The target is a TonB C-terminal domain-containing protein from Phyllobacteriaceae. The binding site spanned a helix near its N-terminus and a neighbouring set of strands and loops.

Target sequence: MKRLLLGLAFLTAAMLPAHAAETDAEFAQRLHQHLMTVRADERVIAVARDASPSNVTVEFRLDPEGKVGKPKIVHSILSQDAQKAILAALGDLPPILLNGYVAEATYQLPLRLEYTEPVPPAAPAQ

Starting antibody Fv: VH: QVQLVQSGAEMKKPGASVKVSCKASGYTFAYYWMHWVRQAPGQGLEWMGWIFPVDGVTNYAQKFQDWVTMTRDTSINTAYMELRLRSDDTAVYYCARGGGISTFKVLNDWGQGTLVTVSS VL: DIQMTQSPSFLSASVGDRVTITCRASQGISNNLAWYQQKPGKAPKLLIYAASNLERGVPSRFGGSGSGTEFTLTISSLQPEDFATYYCQQGKNEPITFGPGTKVEIK

A model of the two together, with the target as the first chain:
């Protein structure tokens, strides 16, 4: 039996209110928001400008450090070149904090990669 | 407690459309897939598609592509299924909530069903 | 599309009997199989997910097994409230597909 400093952490964790843990819905939100940051990637912007709205459903895994791995698109009307660009951007995402979720689980997320035309800078008072 | 409450029964003619509502409560509506499944009288279950409510992305079974439109209003936690009706579309239409993100194709909670009758 | 079949289509059994229902997929679906119970006039109710995991609140007399293409639902001691139609469902590929159902009647 391991007597750890975490032994105190185990007792503290066992005494924590049930609501302290992240729910499945909260994790889904964080993960969706994380993947949606690819909209800022230049490769994705180019795809979204040419085919908006650009909807994809992505299947992927999270490795033990929370890095997106083995992304593939399981549903989309986009060209193969557009899909490769989106997959490359997903593969470059930084890790997400897993917060107790199972590493190497397989997830699917639908993403709406909509192009929004940039708002021009405000003109001087006209 | 998860609840899905659907709108009432409808009687329609071929060529009309029906819009069935499904009001959700007891969970975070935006981040669980909503599925629609139908069942013709005396028949089995037929999956029609899903919507992911946060941004409204949909996926329809090919049979229903061009006939069905699934939408939602997250401000009132309500999903909608609109179907352009043909004579063989008489069925009970169910909404069903998917499980969490890794089990979204498992249909954990179901509405009570909405009977749509199509008669000439 | 992945086609699902079930056997038997219909069975009649006594209270206390052990009942086994088989579901077969037209191609491998790993453990992506769910079982539902539907009583007349009611919505389906999830019993089992991932082939063998009992949904919360489902009586322990229900059990599931199998992987790949062949799966079973077992009711270890049939109760009067278990007469219903049982459906399997694959979640490997879209479109999501259901078996045709197995109707269980109490003798």

All structures and binding outcomes here were computed, not measured. The prefixes H: and L: mark the antibody's heavy and light chains, and unprefixed residues belong to the target. Numbering runs sequentially along each chain. Each trial was compared with the reference, the best design up to that point.

## Trial 1: H:Asp55Asn

In CDR-H2, H:Asp55 hydrogen-bonded to His32 and, through a backbone contact, to Arg112. Think of H:Asp55Asn as a predicted downgrade to binding. The variant could not be placed reliably on the target. Asparagine keeps aspartate's shape without its charge, so a negative group may have suited these neighbours.

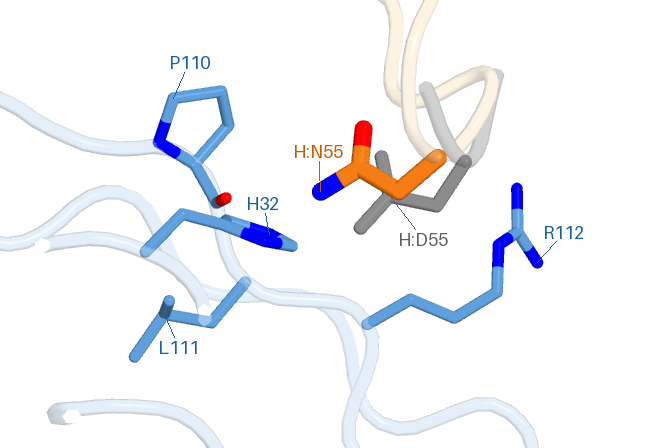
H:Asp55Asn laid onto the reference pose near His32 and Arg112, with the old side chain gray, the new one orange and target residues blue. In every panel, a dashed line is a polar contact in that particular model; the text follows the consensus of the predictions, so the two can differ.

## Trial 2: H:Val57Ile and H:Ser102Leu

H:Val57 in CDR-H2 rested against Asn55, Pro110 and Arg112, while H:Ser102 in CDR-H3 touched Tyr107. In this variant, predicted recognition of the target was far better, and it became the reference.

H:Ile57 additionally reached Leu111, and H:Leu102 met Ala105 as well as Tyr107, although H:Asp55 lost its hydrogen bond to His32. The larger nonpolar side chains probably buried more surface, but their contributions could not be separated.

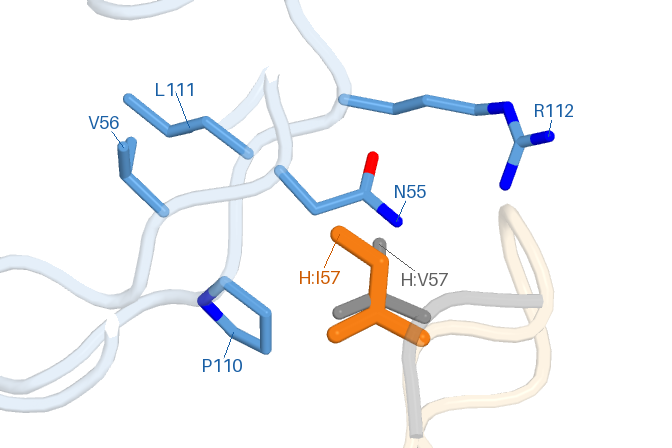
H:Val57Ile beside Asn55, Pro110, Leu111 and Arg112.

## Trial 3: H:Trp33Phe and H:Phe104Asn

H:Trp33 in CDR-H1 lay against Leu109 and Pro110, and H:Phe104 in CDR-H3 against Gln108. The computed verdict on the pair was stabilizing for binding, and both were carried forward.

H:Phe33 touched Gln108 and Pro110, while H:Asn104 stayed on Gln108. Nearby, H:Ile101 traded Tyr107 for Asp24, and H:Leu102 reached Ala28. The smaller side chains may together have let CDR-H3 settle against the helix.

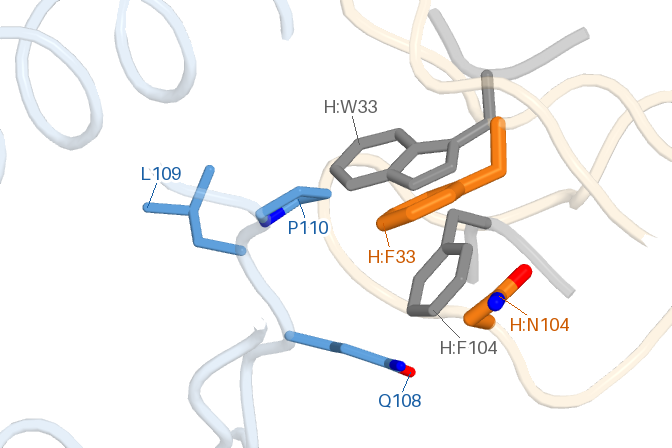
H:Trp33Phe and H:Phe104Asn with Gln108, Leu109 and Pro110.

## Trial 4: H:Phe33Leu and H:Trp50Tyr

H:Phe33 contacted Gln108 and Pro110, and H:Trp50 in CDR-H2 contacted Thr57 and Pro110. Carrying both mutations, the antibody was predicted to bind far more weakly than the reference.

H:Leu33 kept only Pro110, while H:Tyr50 left that proline and hydrogen-bonded to Thr57. Proline stacks well against aromatic rings, and the new bond apparently could not make up for the lost packing.

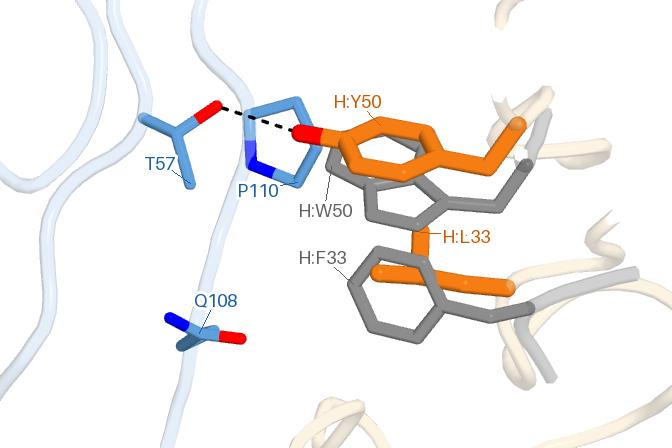
H:Phe33Leu and H:Trp50Tyr with Thr57, Gln108 and Pro110.

## Trial 5: H:Ile57Pro and H:Leu102Gln

H:Ile57 touched Asn55 and the stretch from Pro110 to Arg112. H:Leu102 touched Ala28, Tyr107 and Leu109 and shared a backbone hydrogen bond with Gln108. After these mutations, the predicted affinity was lower.

H:Pro57 no longer reached Leu111. H:Gln102 lay against Ala105 and Tyr107, and the backbone bond passed to H:Ile101. Either the shorter, rigid proline or the polar glutamine could have weakened the packing.

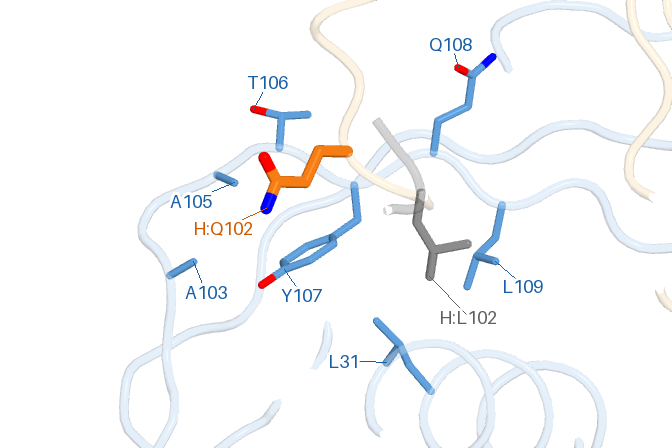
H:Leu102Gln near Ala105, Tyr107, Gln108 and Leu109.

## Trial 6: H:Tyr31Asn and H:Asn59Asp

H:Tyr31 in CDR-H1 lay along the helix at Ala28, Gln29 and His32, and H:Asn59 in CDR-H2 touched His75. Think of this pair as a large predicted downgrade.

No dependable pose emerged. Removing a broad ring from the helix was one plausible cause, and adding a charge beside His75 was another.

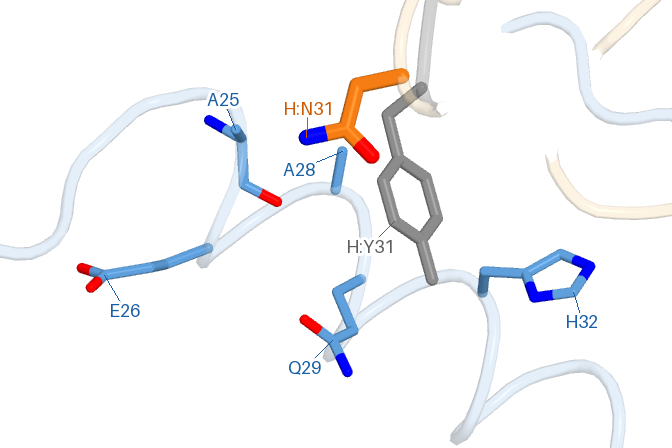
H:Tyr31Asn laid onto the reference pose beside Ala28, Gln29 and His32.

## Trial 7: H:Lys105Ala

H:Lys105 in CDR-H3 formed a salt bridge with Glu59. In the H:Lys105Ala variant, modelled recognition was far poorer, and the antibody's placement became uncertain. Alanine has neither the reach nor the charge to pair with glutamate, which suggested that the bridge helped anchor the loop.

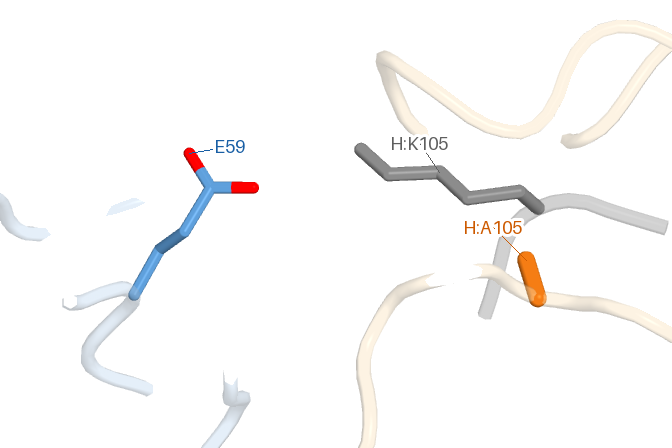
H:Lys105Ala and the target's Glu59.

## Trial 8: H:Gly98Ala

H:Gly98, at the base of CDR-H3, had no persistent contact with the target. H:Gly98Ala was predicted to stabilize binding and joined the reference.

The alanine made no lasting contact either, and H:Leu102 lost its contact with Leu109, so the contacts did not explain the gain. Alanine restricts backbone motion more than glycine does and may have steadied the loop.

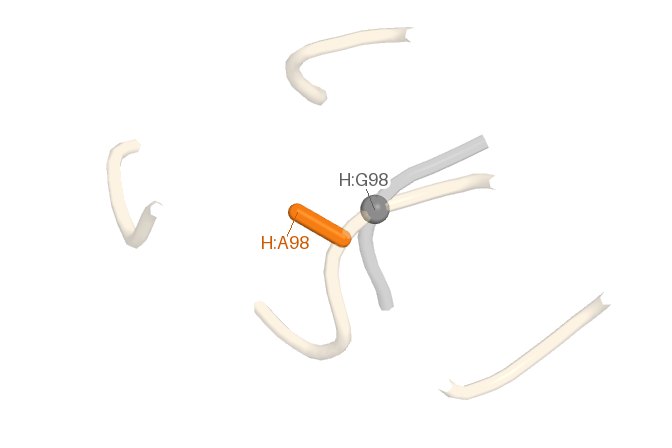
H:Gly98Ala, with no target residue close enough to be drawn.

## Trial 9: H:Tyr31Lys and H:Asn59Ser

H:Tyr31 still covered Ala28, Gln29 and His32, while H:Asn59 now hydrogen-bonded to His75. Carrying these mutations, the antibody was expected to be a far weaker binder.

As in trial 6, there was no reliable pose. Lysine lacks tyrosine's flat face, and serine may have been too short for His75. Both trials changed these positions together, so neither position could be blamed individually.

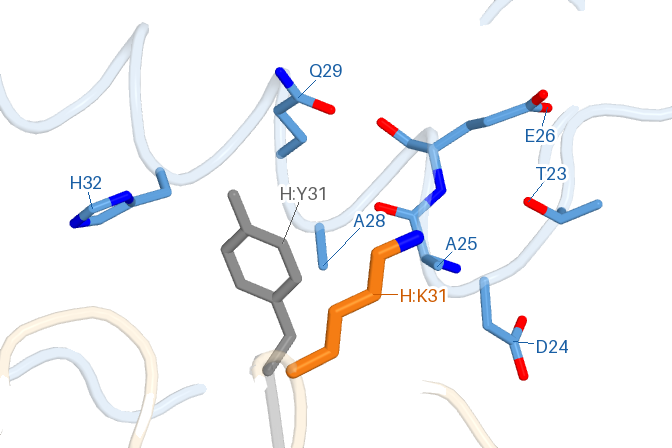
H:Tyr31Lys laid onto the reference pose near Ala28, Gln29 and His32.

## Trial 10: H:Trp50Arg and H:Asn104Asp

H:Trp50 rested on Pro110, and H:Asn104 both touched and hydrogen-bonded to Gln108. After these mutations, the computed affinity was far lower.

The pose shifted, with H:Arg50 hydrogen-bonding to Thr57 and H:Asp104 making no sustained contact. As with tyrosine in trial 4, a bond to Thr57 seemed a poor exchange for tryptophan on Pro110, though the aspartate may have shared responsibility.

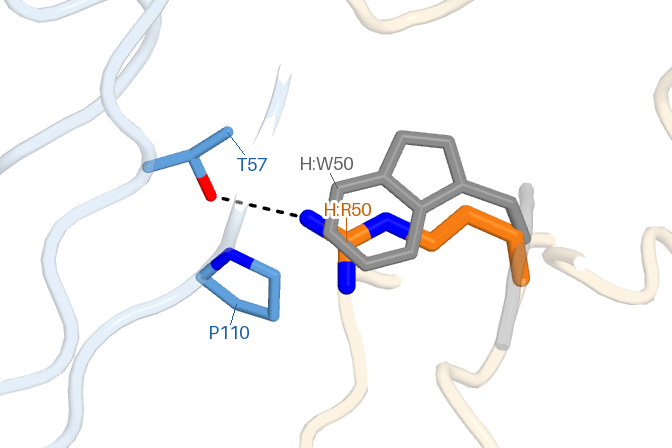
H:Trp50Arg with Thr57 and Pro110.

## Trial 11: H:Phe52Tyr and H:Ile101Thr

H:Phe52 in CDR-H2 touched Pro110, and H:Ile101 touched Asp24 and Ala28. Think of this pair as roughly neutral for predicted binding. The reference stayed as it was.

H:Tyr52 kept Pro110 and added a hydrogen bond to His32. H:Thr101 kept the same helix contacts, but H:Leu102 lost Tyr107. Both substitutions may have been tolerated, or a gain may have cancelled a loss.

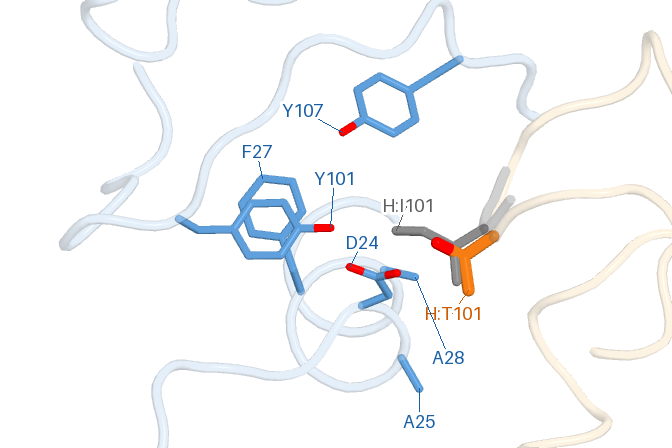
H:Ile101Thr beside Asp24 and Ala28.

## Trial 12: H:Tyr32Asn and H:Leu102Val

H:Tyr32 in CDR-H1 only grazed Asp24, whereas H:Leu102 touched Ala28 and Tyr107 and made its backbone bond with Gln108. In this variant, predicted recognition was far poorer.

H:Asn32 brushed Ala25, and H:Val102 kept only Tyr107. H:Phe33 and H:Asn104 also lost their packing against Gln108. Valine may have been too short to hold CDR-H3 in place, or the tyrosine may have supported the loops from within.

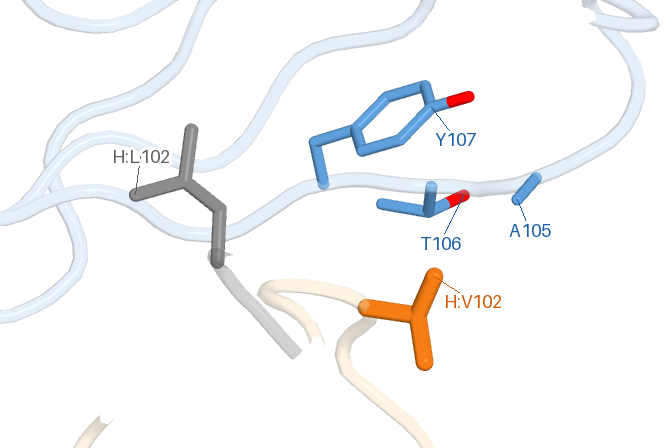
H:Leu102Val near Ala105, Thr106 and Tyr107, with the old binder laid onto the new pose.

## Trial 13: H:Phe33Leu

This trial changed only H:Phe33, which lay against Gln108 and Pro110. The computed verdict was strongly destabilizing for binding.

H:Leu33 scarcely reached Pro110, and H:Asn104 no longer packed against Gln108. Leucine is also hydrophobic, so the ring's size and flatness were probably what mattered. This mutation alone could have accounted for the result of trial 4.

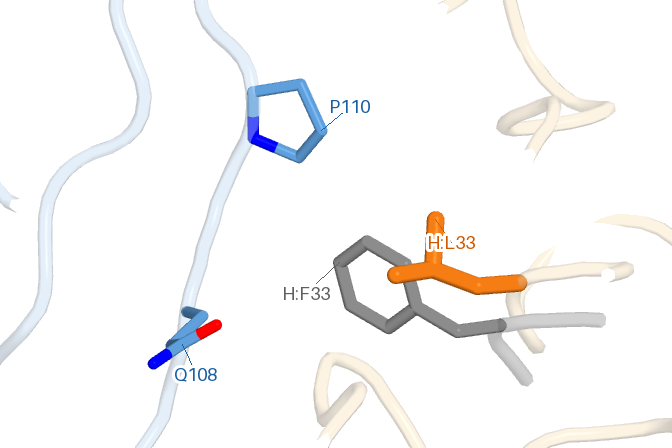
H:Phe33Leu with Gln108 and Pro110.

## Trial 14: H:Asp55Ala

By now H:Asp55 made only glancing contact with His32 and Pro110. Carrying H:Asp55Ala, the antibody was predicted to bind far more weakly.

H:Ala55 skimmed Pro110 and Arg112, and neighbouring H:Val54 lost His32. In the light chain, L:Lys92 no longer sat near the like-charged Lys72. These small changes hardly explained so large a drop. Since asparagine had also fared worse, aspartate's charge or its influence on loop shape may have mattered.

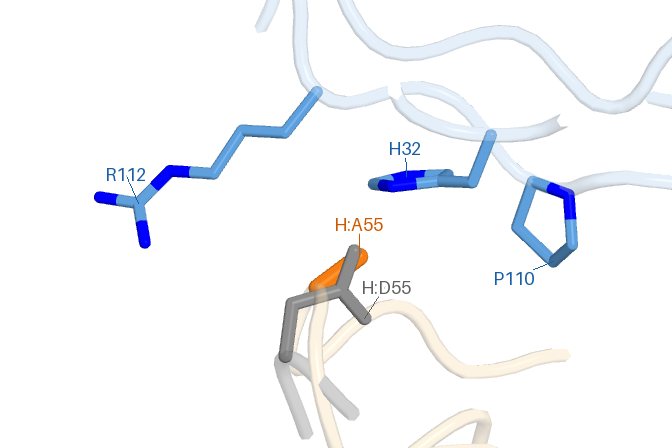
H:Asp55Ala near His32, Pro110 and Arg112.

## Trial 15: H:Leu102Glu

H:Leu102 spanned Ala28 and Tyr107, with its backbone bonded to Gln108. After H:Leu102Glu, the predicted affinity was lower.

Like glutamine in trial 5, H:Glu102 lay against Ala105 and Tyr107, and H:Ile101 took over the backbone bond. The repeated rearrangement suggested that the space between helix and strand preferred a long nonpolar side chain.

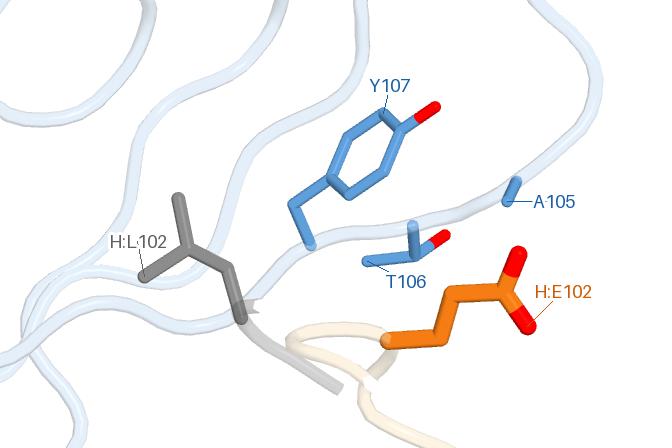
H:Leu102Glu near Ala105, Thr106 and Tyr107, with the old binder laid onto the new pose.

## Trial 16: H:Thr28Ser and H:Asn104Pro

H:Thr28 in CDR-H1 rested on Ala25, and H:Asn104 hydrogen-bonded to Gln108. Think of this pair as a predicted downgrade.

H:Ser28, a methyl group smaller, only brushed Ala25. H:Pro104 still touched Gln108 but lacked the hydrogen bond. Either loss could have contributed.

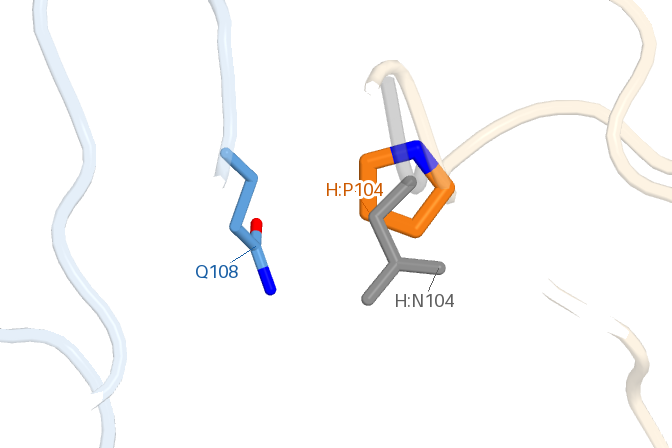
H:Asn104Pro beside Gln108.

## What the predictions favor

The best design came from trial 8 and carried H:Trp33Phe, H:Val57Ile, H:Gly98Ala, H:Ser102Leu and H:Phe104Asn. It had a confidently modelled interface and was predicted to bind far better than the starting antibody.

Final design: VH: QVQLVQSGAEMKKPGASVKVSCKASGYTFAYYFMHWVRQAPGQGLEWMGWIFPVDGITNYAQKFQDWVTMTRDTSINTAYMELRLRSDDTAVYYCARAGGILTNKVLNDWGQGTLVTVSS VL: DIQMTQSPSFLSASVGDRVTITCRASQGISNNLAWYQQKPGKAPKLLIYAASNLERGVPSRFGGSGSGTEFTLTISSLQPEDFATYYCQQGKNEPITFGPGTKVEIK

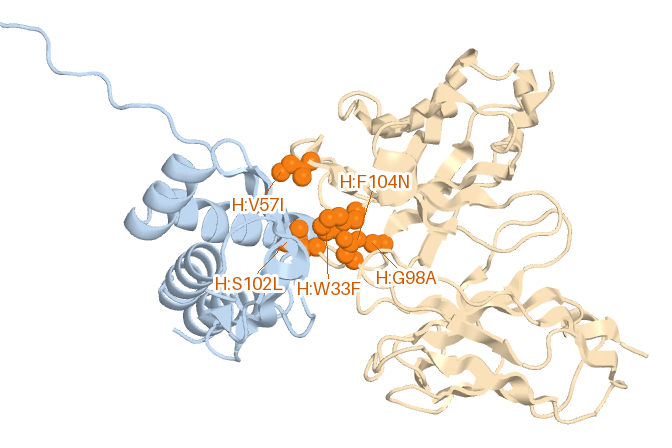
The final complex, with the target pale blue, the antibody pale orange and the side chains that differ from the start as orange spheres.

The heavy chain carried the interface. Single mutations gave the clearest guidance: the predictions favored H:Phe33 against Gln108 and Pro110, H:Leu102 between Ala28 and Tyr107, and H:Lys105 paired with Glu59. They also favored H:Asp55 and H:Ala98, despite their slight or absent contacts.

Paired mutations gave less certain support to the aromatic H:Tyr31 on the helix, H:Trp50 on Pro110 and the nonpolar H:Ile57 reaching Leu111. The same held for the amides H:Asn59 and H:Asn104, which hydrogen-bonded to His75 and Gln108.

The predictions argued against giving up aromatic packing around Pro110, even for a hydrogen bond to Thr57. They also argued against removing the charges at H:55 and H:105, or placing a polar side chain at H:102.